Scientist: What is the target, and where does the binder sit?

Colleague: It is a bacterial addiction module antidote protein of the HigA family. The binder, a nanobody, is modelled against its N-terminal segment and nearby helices. All structures and outcomes here come from computational prediction, not measurement.

Scientist: The target sequence is: MNNPAHAGELVSEWLDGLKEEGQAITITELAERIQVTRPLLSRIINGKAPVTADVALRLHDALGISADLLMRVQSKYSLWMESQKQRPQIQPFFVNC

The starting nanobody, numbered sequentially rather than by an antibody scheme, is: EVQLVESGGGVVQPGGSLRLSCAASGFPHNRYRAYWYRQAAGIERELIASISSRGDTYYVDSVKGRFTISRDNSENTMYLQMNSLRAEDTGLYYCAALQFNPDDYTLYWGQGTLVTVSS

Computed backbone of the complex, before any changes:
Amino acid sequence: MNNPAHAGELVSEWLDGLKEEGQAITITELAERIQVTRPLLSRIINGKAPVTADVALRLHDALGISADLLMRVQSKYSLWMESQKQRPQIQPFFVNC
Amino acid sequence: EVQLVESGGGVVQPGGSLRLSCAASGFPHNRYRAYWYRQAAGIERELIASISSRGDTYYVDSVKGRFTISRDNSENTMYLQMNSLRAEDTGLYYCAALQFNPDDYTLYWGQGTLVTVSS
């Protein structure tokens, strides 16, 4: 998948869905509830810091969002972003037939 | 059920412009990341542009400065404005969307709209 979403986009869309249902939660309130700094949570939501397994579990506990989905989305994003950088040449042990 | 329907394709001369539209339905609360892909003869389908649900855009180098992706969440529609068209832009243009789903984290595709750039 080319140009996949950062997992913070999933968090943002989850919060938007709650707001549309009359259950708005601010970034400040969420950061307080999951016991992380507001700047860290803001960077995650804006795609400037990764969702770690620790944060994924905290978000699951607070919001019910799937931690597994968060980690799979973040993994695909991180692999794609890294693949867009200049990469060292690695010689395989085995040549594909 | 998720559906994406493209429109706006056609025949245009080099240097011309076209605007493609993609009407989306079946996405809860319009929460999706949207993409335009194209497929020219003999080439695999390639990404050309994307737009996040928040409006953040991405373009491949071959279309930067000529194409503009946008979306109107109130109408659940996204657009591709194509300017300064070239013969190499000829192809089948696909709208695609990403919905977050633990069992189905994949792209949903439209059927495509044909763009022909020829004199």

The first step is S52→N in CDR2, where serine only grazes target E9. Is it worth pursuing?

Colleague: Yes, predicted binding improves. Asparagine rests against E9, perhaps helped by its longer reach, though other contacts shift too. The swap is kept.

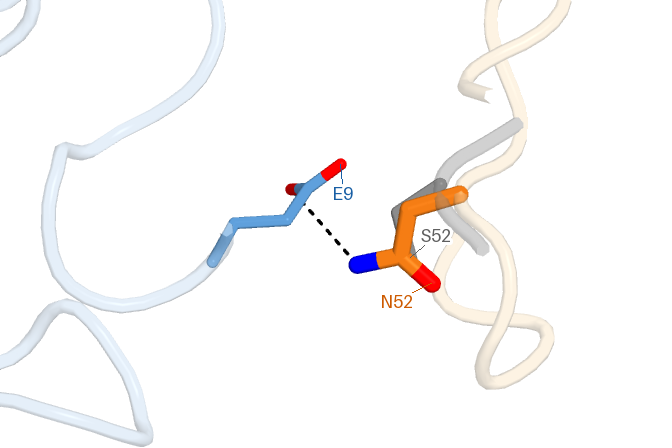
S52→N beside target E9, with the old side chain gray, the new one orange and target residues blue. In every panel, a dashed line is a polar contact in that particular model; a bond that most other predictions lack is treated as absent in the text.

Scientist: Next come R33→K, Y35→N, F100→D and Y105→Q together. In CDR1, R33 pairs with target E9 and, like Y35, bonds to target N3. In CDR3, F100 covers target A5, L10, E13 and V73, while Y105 meets V73 and K76. Tighter, looser or the same?

Colleague: Far looser, by prediction, with no reliable placement. Losing aromatic packing probably hurts, but no single swap can be blamed.

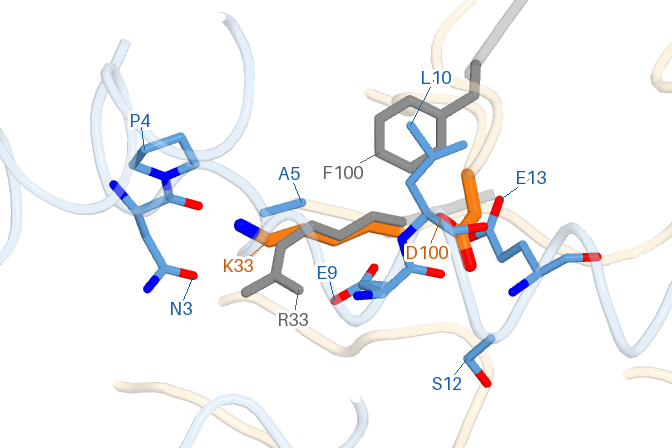
R33→K and F100→D laid onto the earlier pose, near target N3, E9, L10 and E13.

Scientist: P102 in CDR3 only brushes target S66 and L69. Does binding survive P102→R?

Colleague: Yes, and it is predicted to improve. Arginine touches those residues just as lightly, while binder R31 gains contact with target G17. Removing proline may relax the loop. This becomes the best design so far.

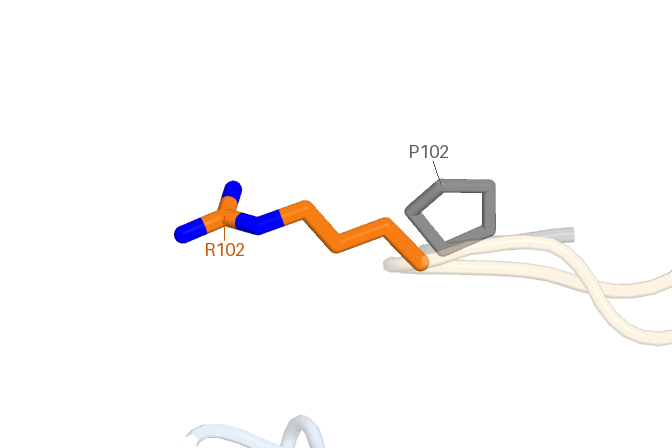
P102→R, with no target residue close enough to be drawn.

Scientist: Binder R33 hydrogen-bonds to target N3, lies against A5 and forms a salt bridge with E9. Does R33→T make a better or worse binder?

Colleague: A far worse one, as modelled. Threonine bonds to target E13 instead, and binder Y35 loses target M1 and N3. A short, neutral side chain apparently cannot bridge N3 and E9.

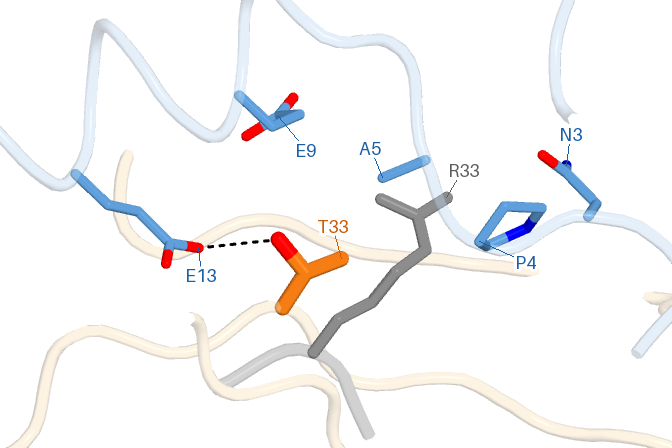
R33→T among target N3, A5, E9 and E13.

Scientist: Suppose Y35→D is introduced. The tyrosine touches target M1 and N3, bonding to the latter's backbone. What happens?

Colleague: Expected binding weakens sharply. Aspartate makes no lasting contact, and binder L47, Y58 and L98 lose contacts with the target's first residues. The ring probably helps seat that segment.

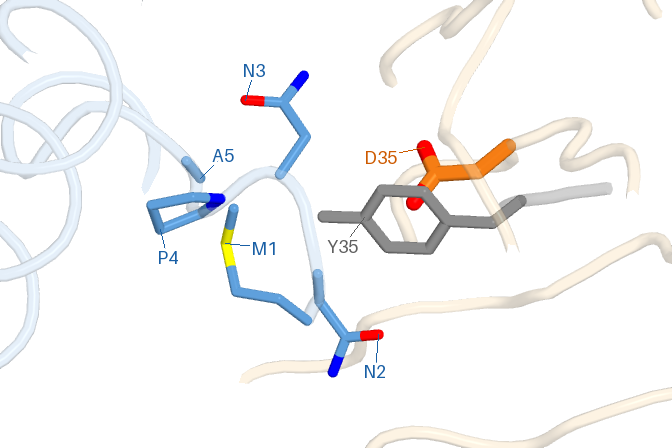
Y35→D beside target M1 through A5.

Scientist: Y58 in CDR2 lies against target N3 and W80. Is Y58→H worth pursuing?

Colleague: No, predicted binding is worse. Histidine keeps N3 but loses W80, suggesting that a smaller, more polar ring suits the tryptophan less.

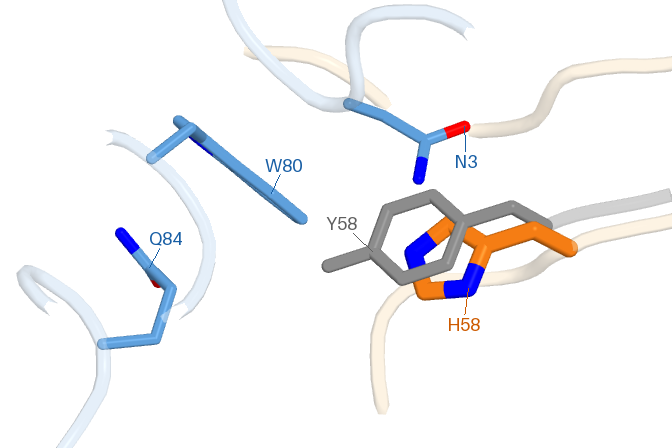
Y58→H near target N3, W80 and Q84.

Scientist: Now combine Y58→T with D103→F, Y105→H and L107→M in CDR3. The originals meet target N3 and W80, R72, V73 and K76, and M1, respectively. Your verdict?

Colleague: Much looser in the prediction, which finds no convincing pose. Disturbing several contact patches at once may be too much.

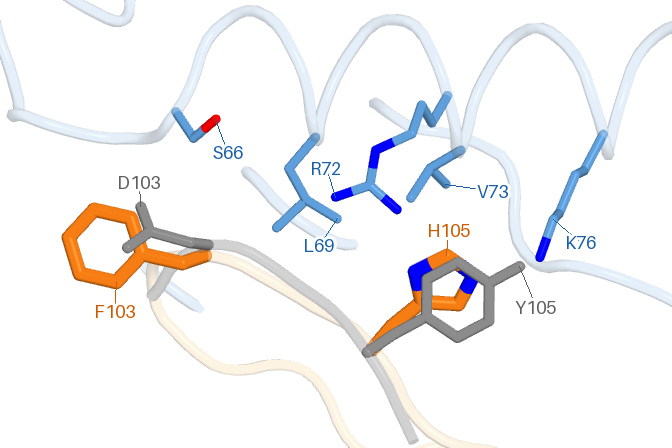
Y105→H and D103→F near target L69, R72, V73 and K76.

Scientist: S50 in CDR2 hydrogen-bonds to target N3. Does binding survive S50→I intact?

Colleague: No, computed binding weakens greatly. Isoleucine touches N3, but its side chain cannot hydrogen-bond, and binder Y35 loses target M1. This spot seems to need something small and polar.

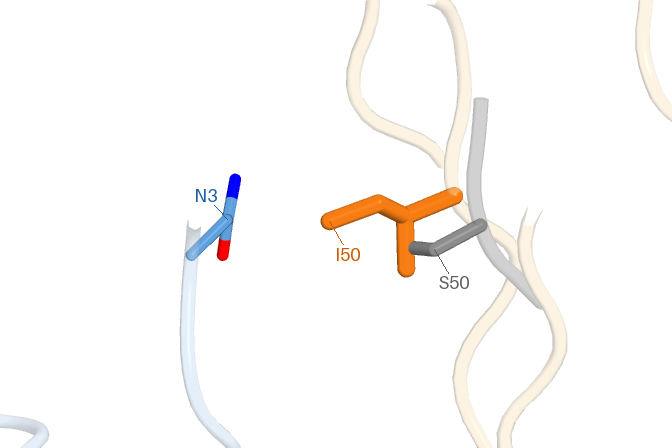
S50→I beside target N3.

Scientist: Take S53→A, Y58→F, F100→L and D104→S. Binder S53 bonds to target E13, D104 pairs with target R72, and the rings cover the target's W80 and L10 patches. Better or worse?

Colleague: Worse, as predicted. Binder F58 keeps its contacts, but A53 and S104 hold nothing steadily, and L100 reaches only target A5 and E9. Any of those losses could contribute.

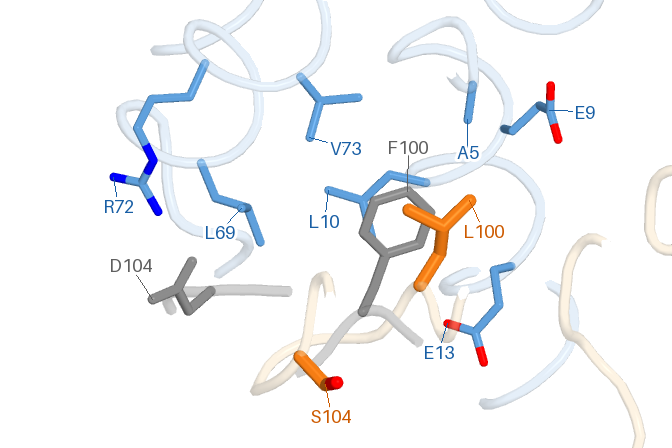
F100→L and D104→S near target A5, E9, L10, R72 and V73.

Scientist: Suppose R31→K, R33→V, Y58→N and R102→N come together. R31 in CDR1 pairs with target E20, binder R33 and Y58 contact target N3, and binder R102 skims target S66 and L69. What follows?

Colleague: Predicted binding falls steeply, leaving no trustworthy pose. The single swaps at 33 and 58 make those positions plausible causes.

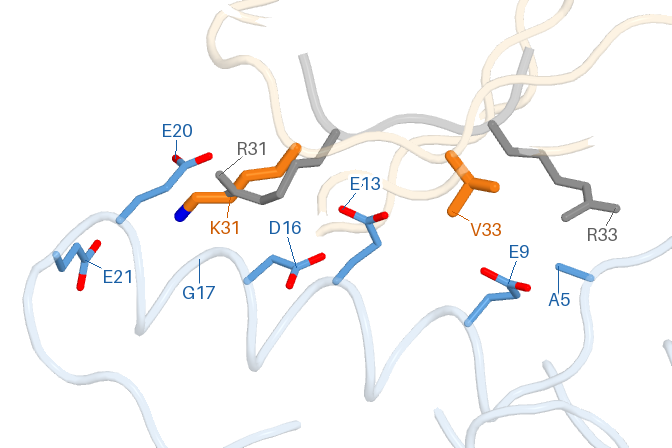
R31→K and R33→V near target E9, E13, D16 and E20.

Scientist: Consider N52→S with N101→T, D103→Y and T106→I in CDR3. Binder N52 rests on target E9, N101 grazes target L69, D103's backbone bonds to target R72, and T106 has no stable partner. Worth pursuing?

Colleague: Yes, modelled binding improves, and all four enter the best design so far. Binder Y103 keeps the backbone bond, while S52, T101 and I106 touch little or nothing. Binder S53 gains hydrogen bonds to target E9, which may outweigh contacts lost elsewhere, but no one swap can take the credit.

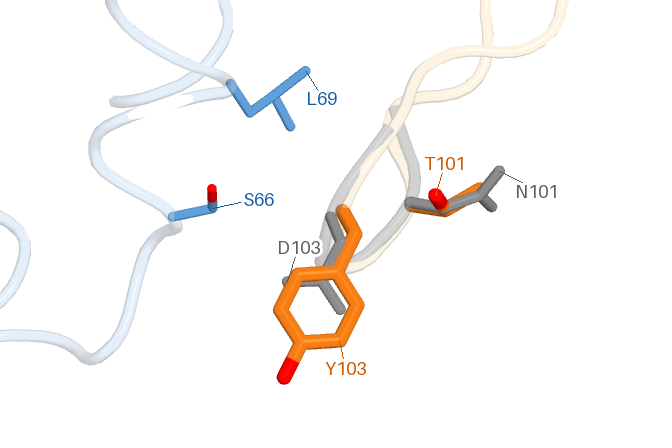
D103→Y and N101→T near target S66 and L69.

Scientist: Next are S52→Y, R54→Q, F100→M and D104→W. The originals respectively brush target E9, hold target I45 and N46, cover target L10, E13 and V73, and pair with target R72. Tighter, looser or the same?

Colleague: Far looser, by prediction, with no dependable placement. Added bulk and lost charges could both matter.

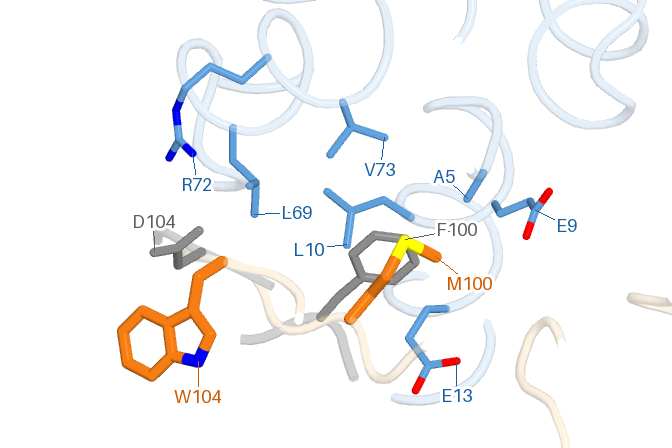
F100→M and D104→W near target L10, E13, R72 and V73.

Scientist: Binder R31 now scarcely reaches target E13. Does binding survive R31→F?

Colleague: Yes, predicted binding is about the same. Phenylalanine spreads over target E13, D16, G17 and E20, but a hydrophobic ring probably gains little on so acidic a surface. R31 stays.

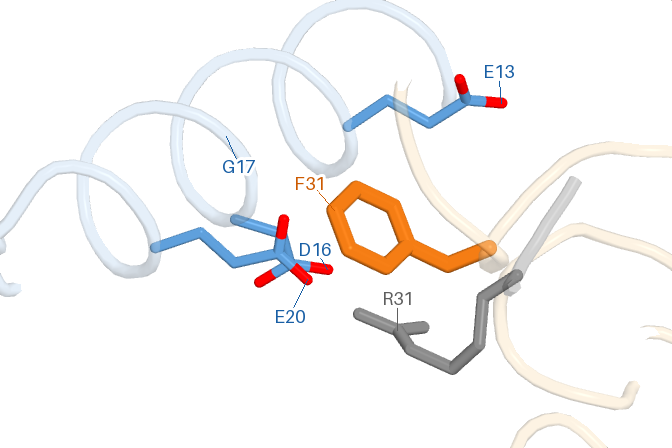
R31→F beside target E13, D16, G17 and E20.

Scientist: Does Y58→F alone, at the contact with target N3 and W80, make a better or worse binder?

Colleague: Neither, as modelled. Both contacts persist, so the hydroxyl looks dispensable. The swap is not carried forward.

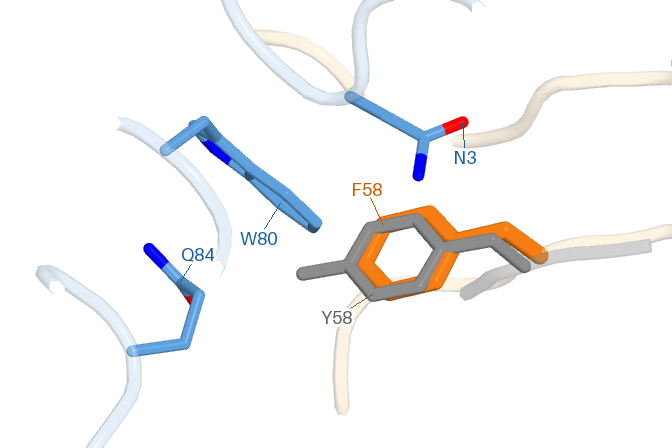
Y58→F near target N3, W80 and Q84.

Scientist: Suppose Y58→D replaces that ring against target N3 and W80. What then?

Colleague: Binding is expected to weaken. Aspartate loses W80 and hardly reaches N3, presumably being too short and polar to stand in for a ring.

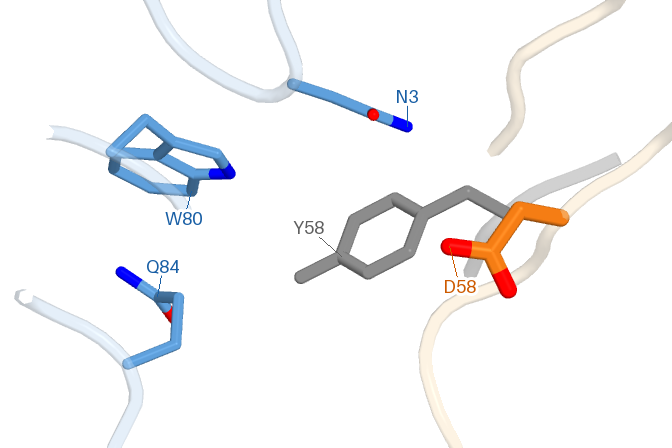
Y58→D near target N3, W80 and Q84.

Scientist: Binder R102 only skims target S66 and L69. Is R102→N worth pursuing?

Colleague: Not for predicted binding, which is about unchanged. Asparagine grazes those residues and target W14. This suggests the earlier gain owes more to removing proline than to adding charge. R102 stays.

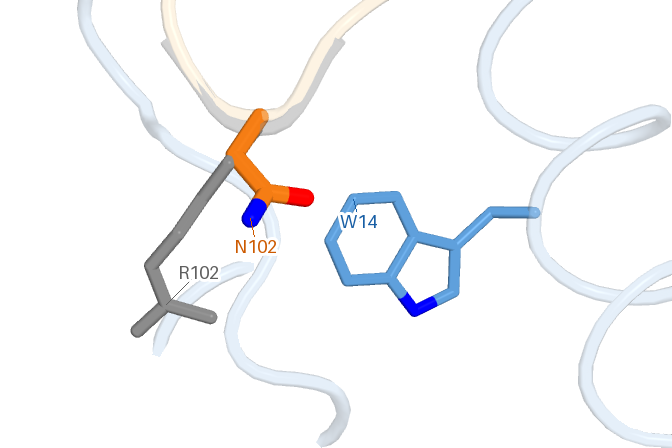
R102→N near target W14.

Scientist: Binder Y105 leans on target V73 and K76, hydrogen-bonding to the lysine. Your verdict on Y105→D?

Colleague: About the same computed binding. Aspartate forms a salt bridge with K76, which may offset the lost packing. The best design so far keeps tyrosine.

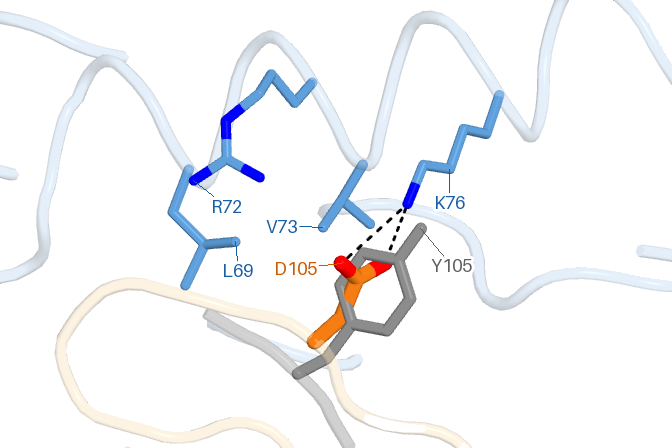
Y105→D near target L69, R72, V73 and K76.

Scientist: Binder R33 now spans target N3, P4, A5 and E9. Does binding survive R33→Q intact?

Colleague: No, it is predicted to weaken severely. Glutamine touches E9 without the salt bridge or the bonds to N3. As with threonine, arginine's reach and charge both appear to be missed.

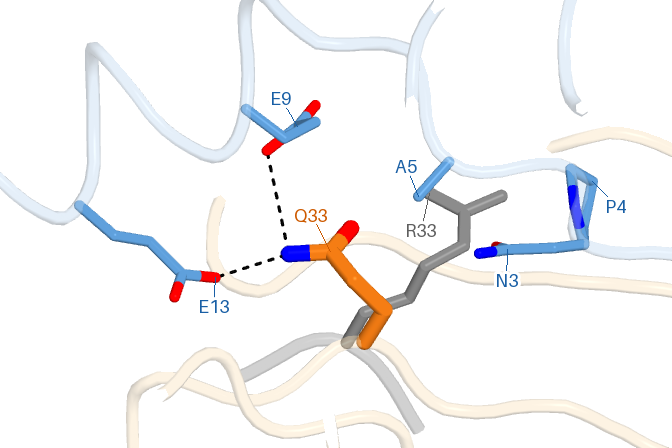
R33→Q among target N3, P4, A5 and E9.

Scientist: Y58→G removes the side chain facing target N3 and W80. Better or worse?

Colleague: Far worse, as modelled. Glycine makes no steady contact, and binder Y35 and L107 lose target M1. The ring may help hold the target's whole N-terminal segment in place.

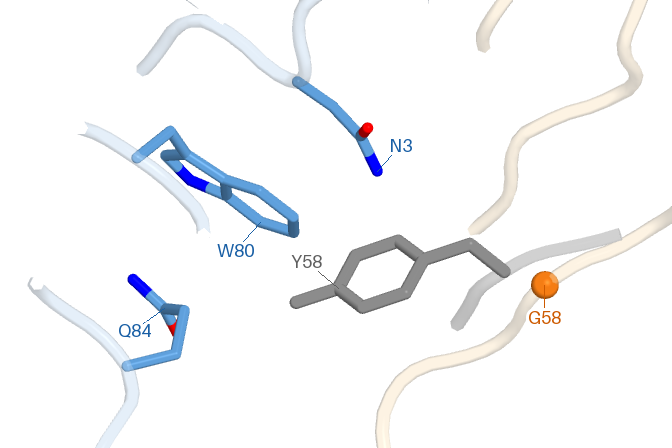
Y58→G near target N3, W80 and Q84.

Scientist: Which design ranks best overall?

Colleague: The one carrying N101→T, P102→R, D103→Y and T106→I, with serine back at 52. Its predicted binding is far better than the start's, and its modelled interface is moderately confident.

Its sequence is: EVQLVESGGGVVQPGGSLRLSCAASGFPHNRYRAYWYRQAAGIERELIASISSRGDTYYVDSVKGRFTISRDNSENTMYLQMNSLRAEDTGLYYCAALQFTRYDYILYWGQGTLVTVSS

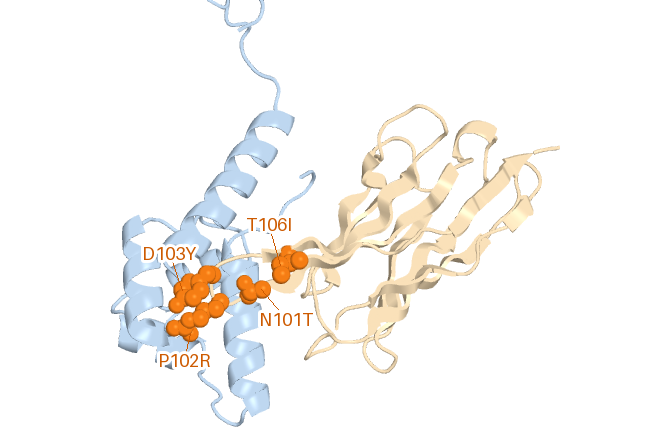
The whole final complex, with the target pale blue, the binder pale orange and side chains that differ from the start as orange spheres.

Scientist: So what does this target want from a binder?

Colleague: The predictions favor a close hold on the target's N-terminal segment and E9. On the binder, that means arginine at 33 to bridge target N3 and E9, tyrosine at 35 against target M1 and N3, a small hydrogen-bonding serine at 50, and tyrosine or phenylalanine at 58 against target W80.

Binder S53, R54, F100 and D104 also look worth keeping for their contacts, though they change only in combined swaps. There is more freedom at 31, which accepts phenylalanine, and 105, which accepts aspartate, while 102 takes arginine or asparagine. The predictions argue against proline at 102, shorter neutral residues at 33, aspartate at 35, hydrophobic bulk at 50, and histidine or small residues at 58.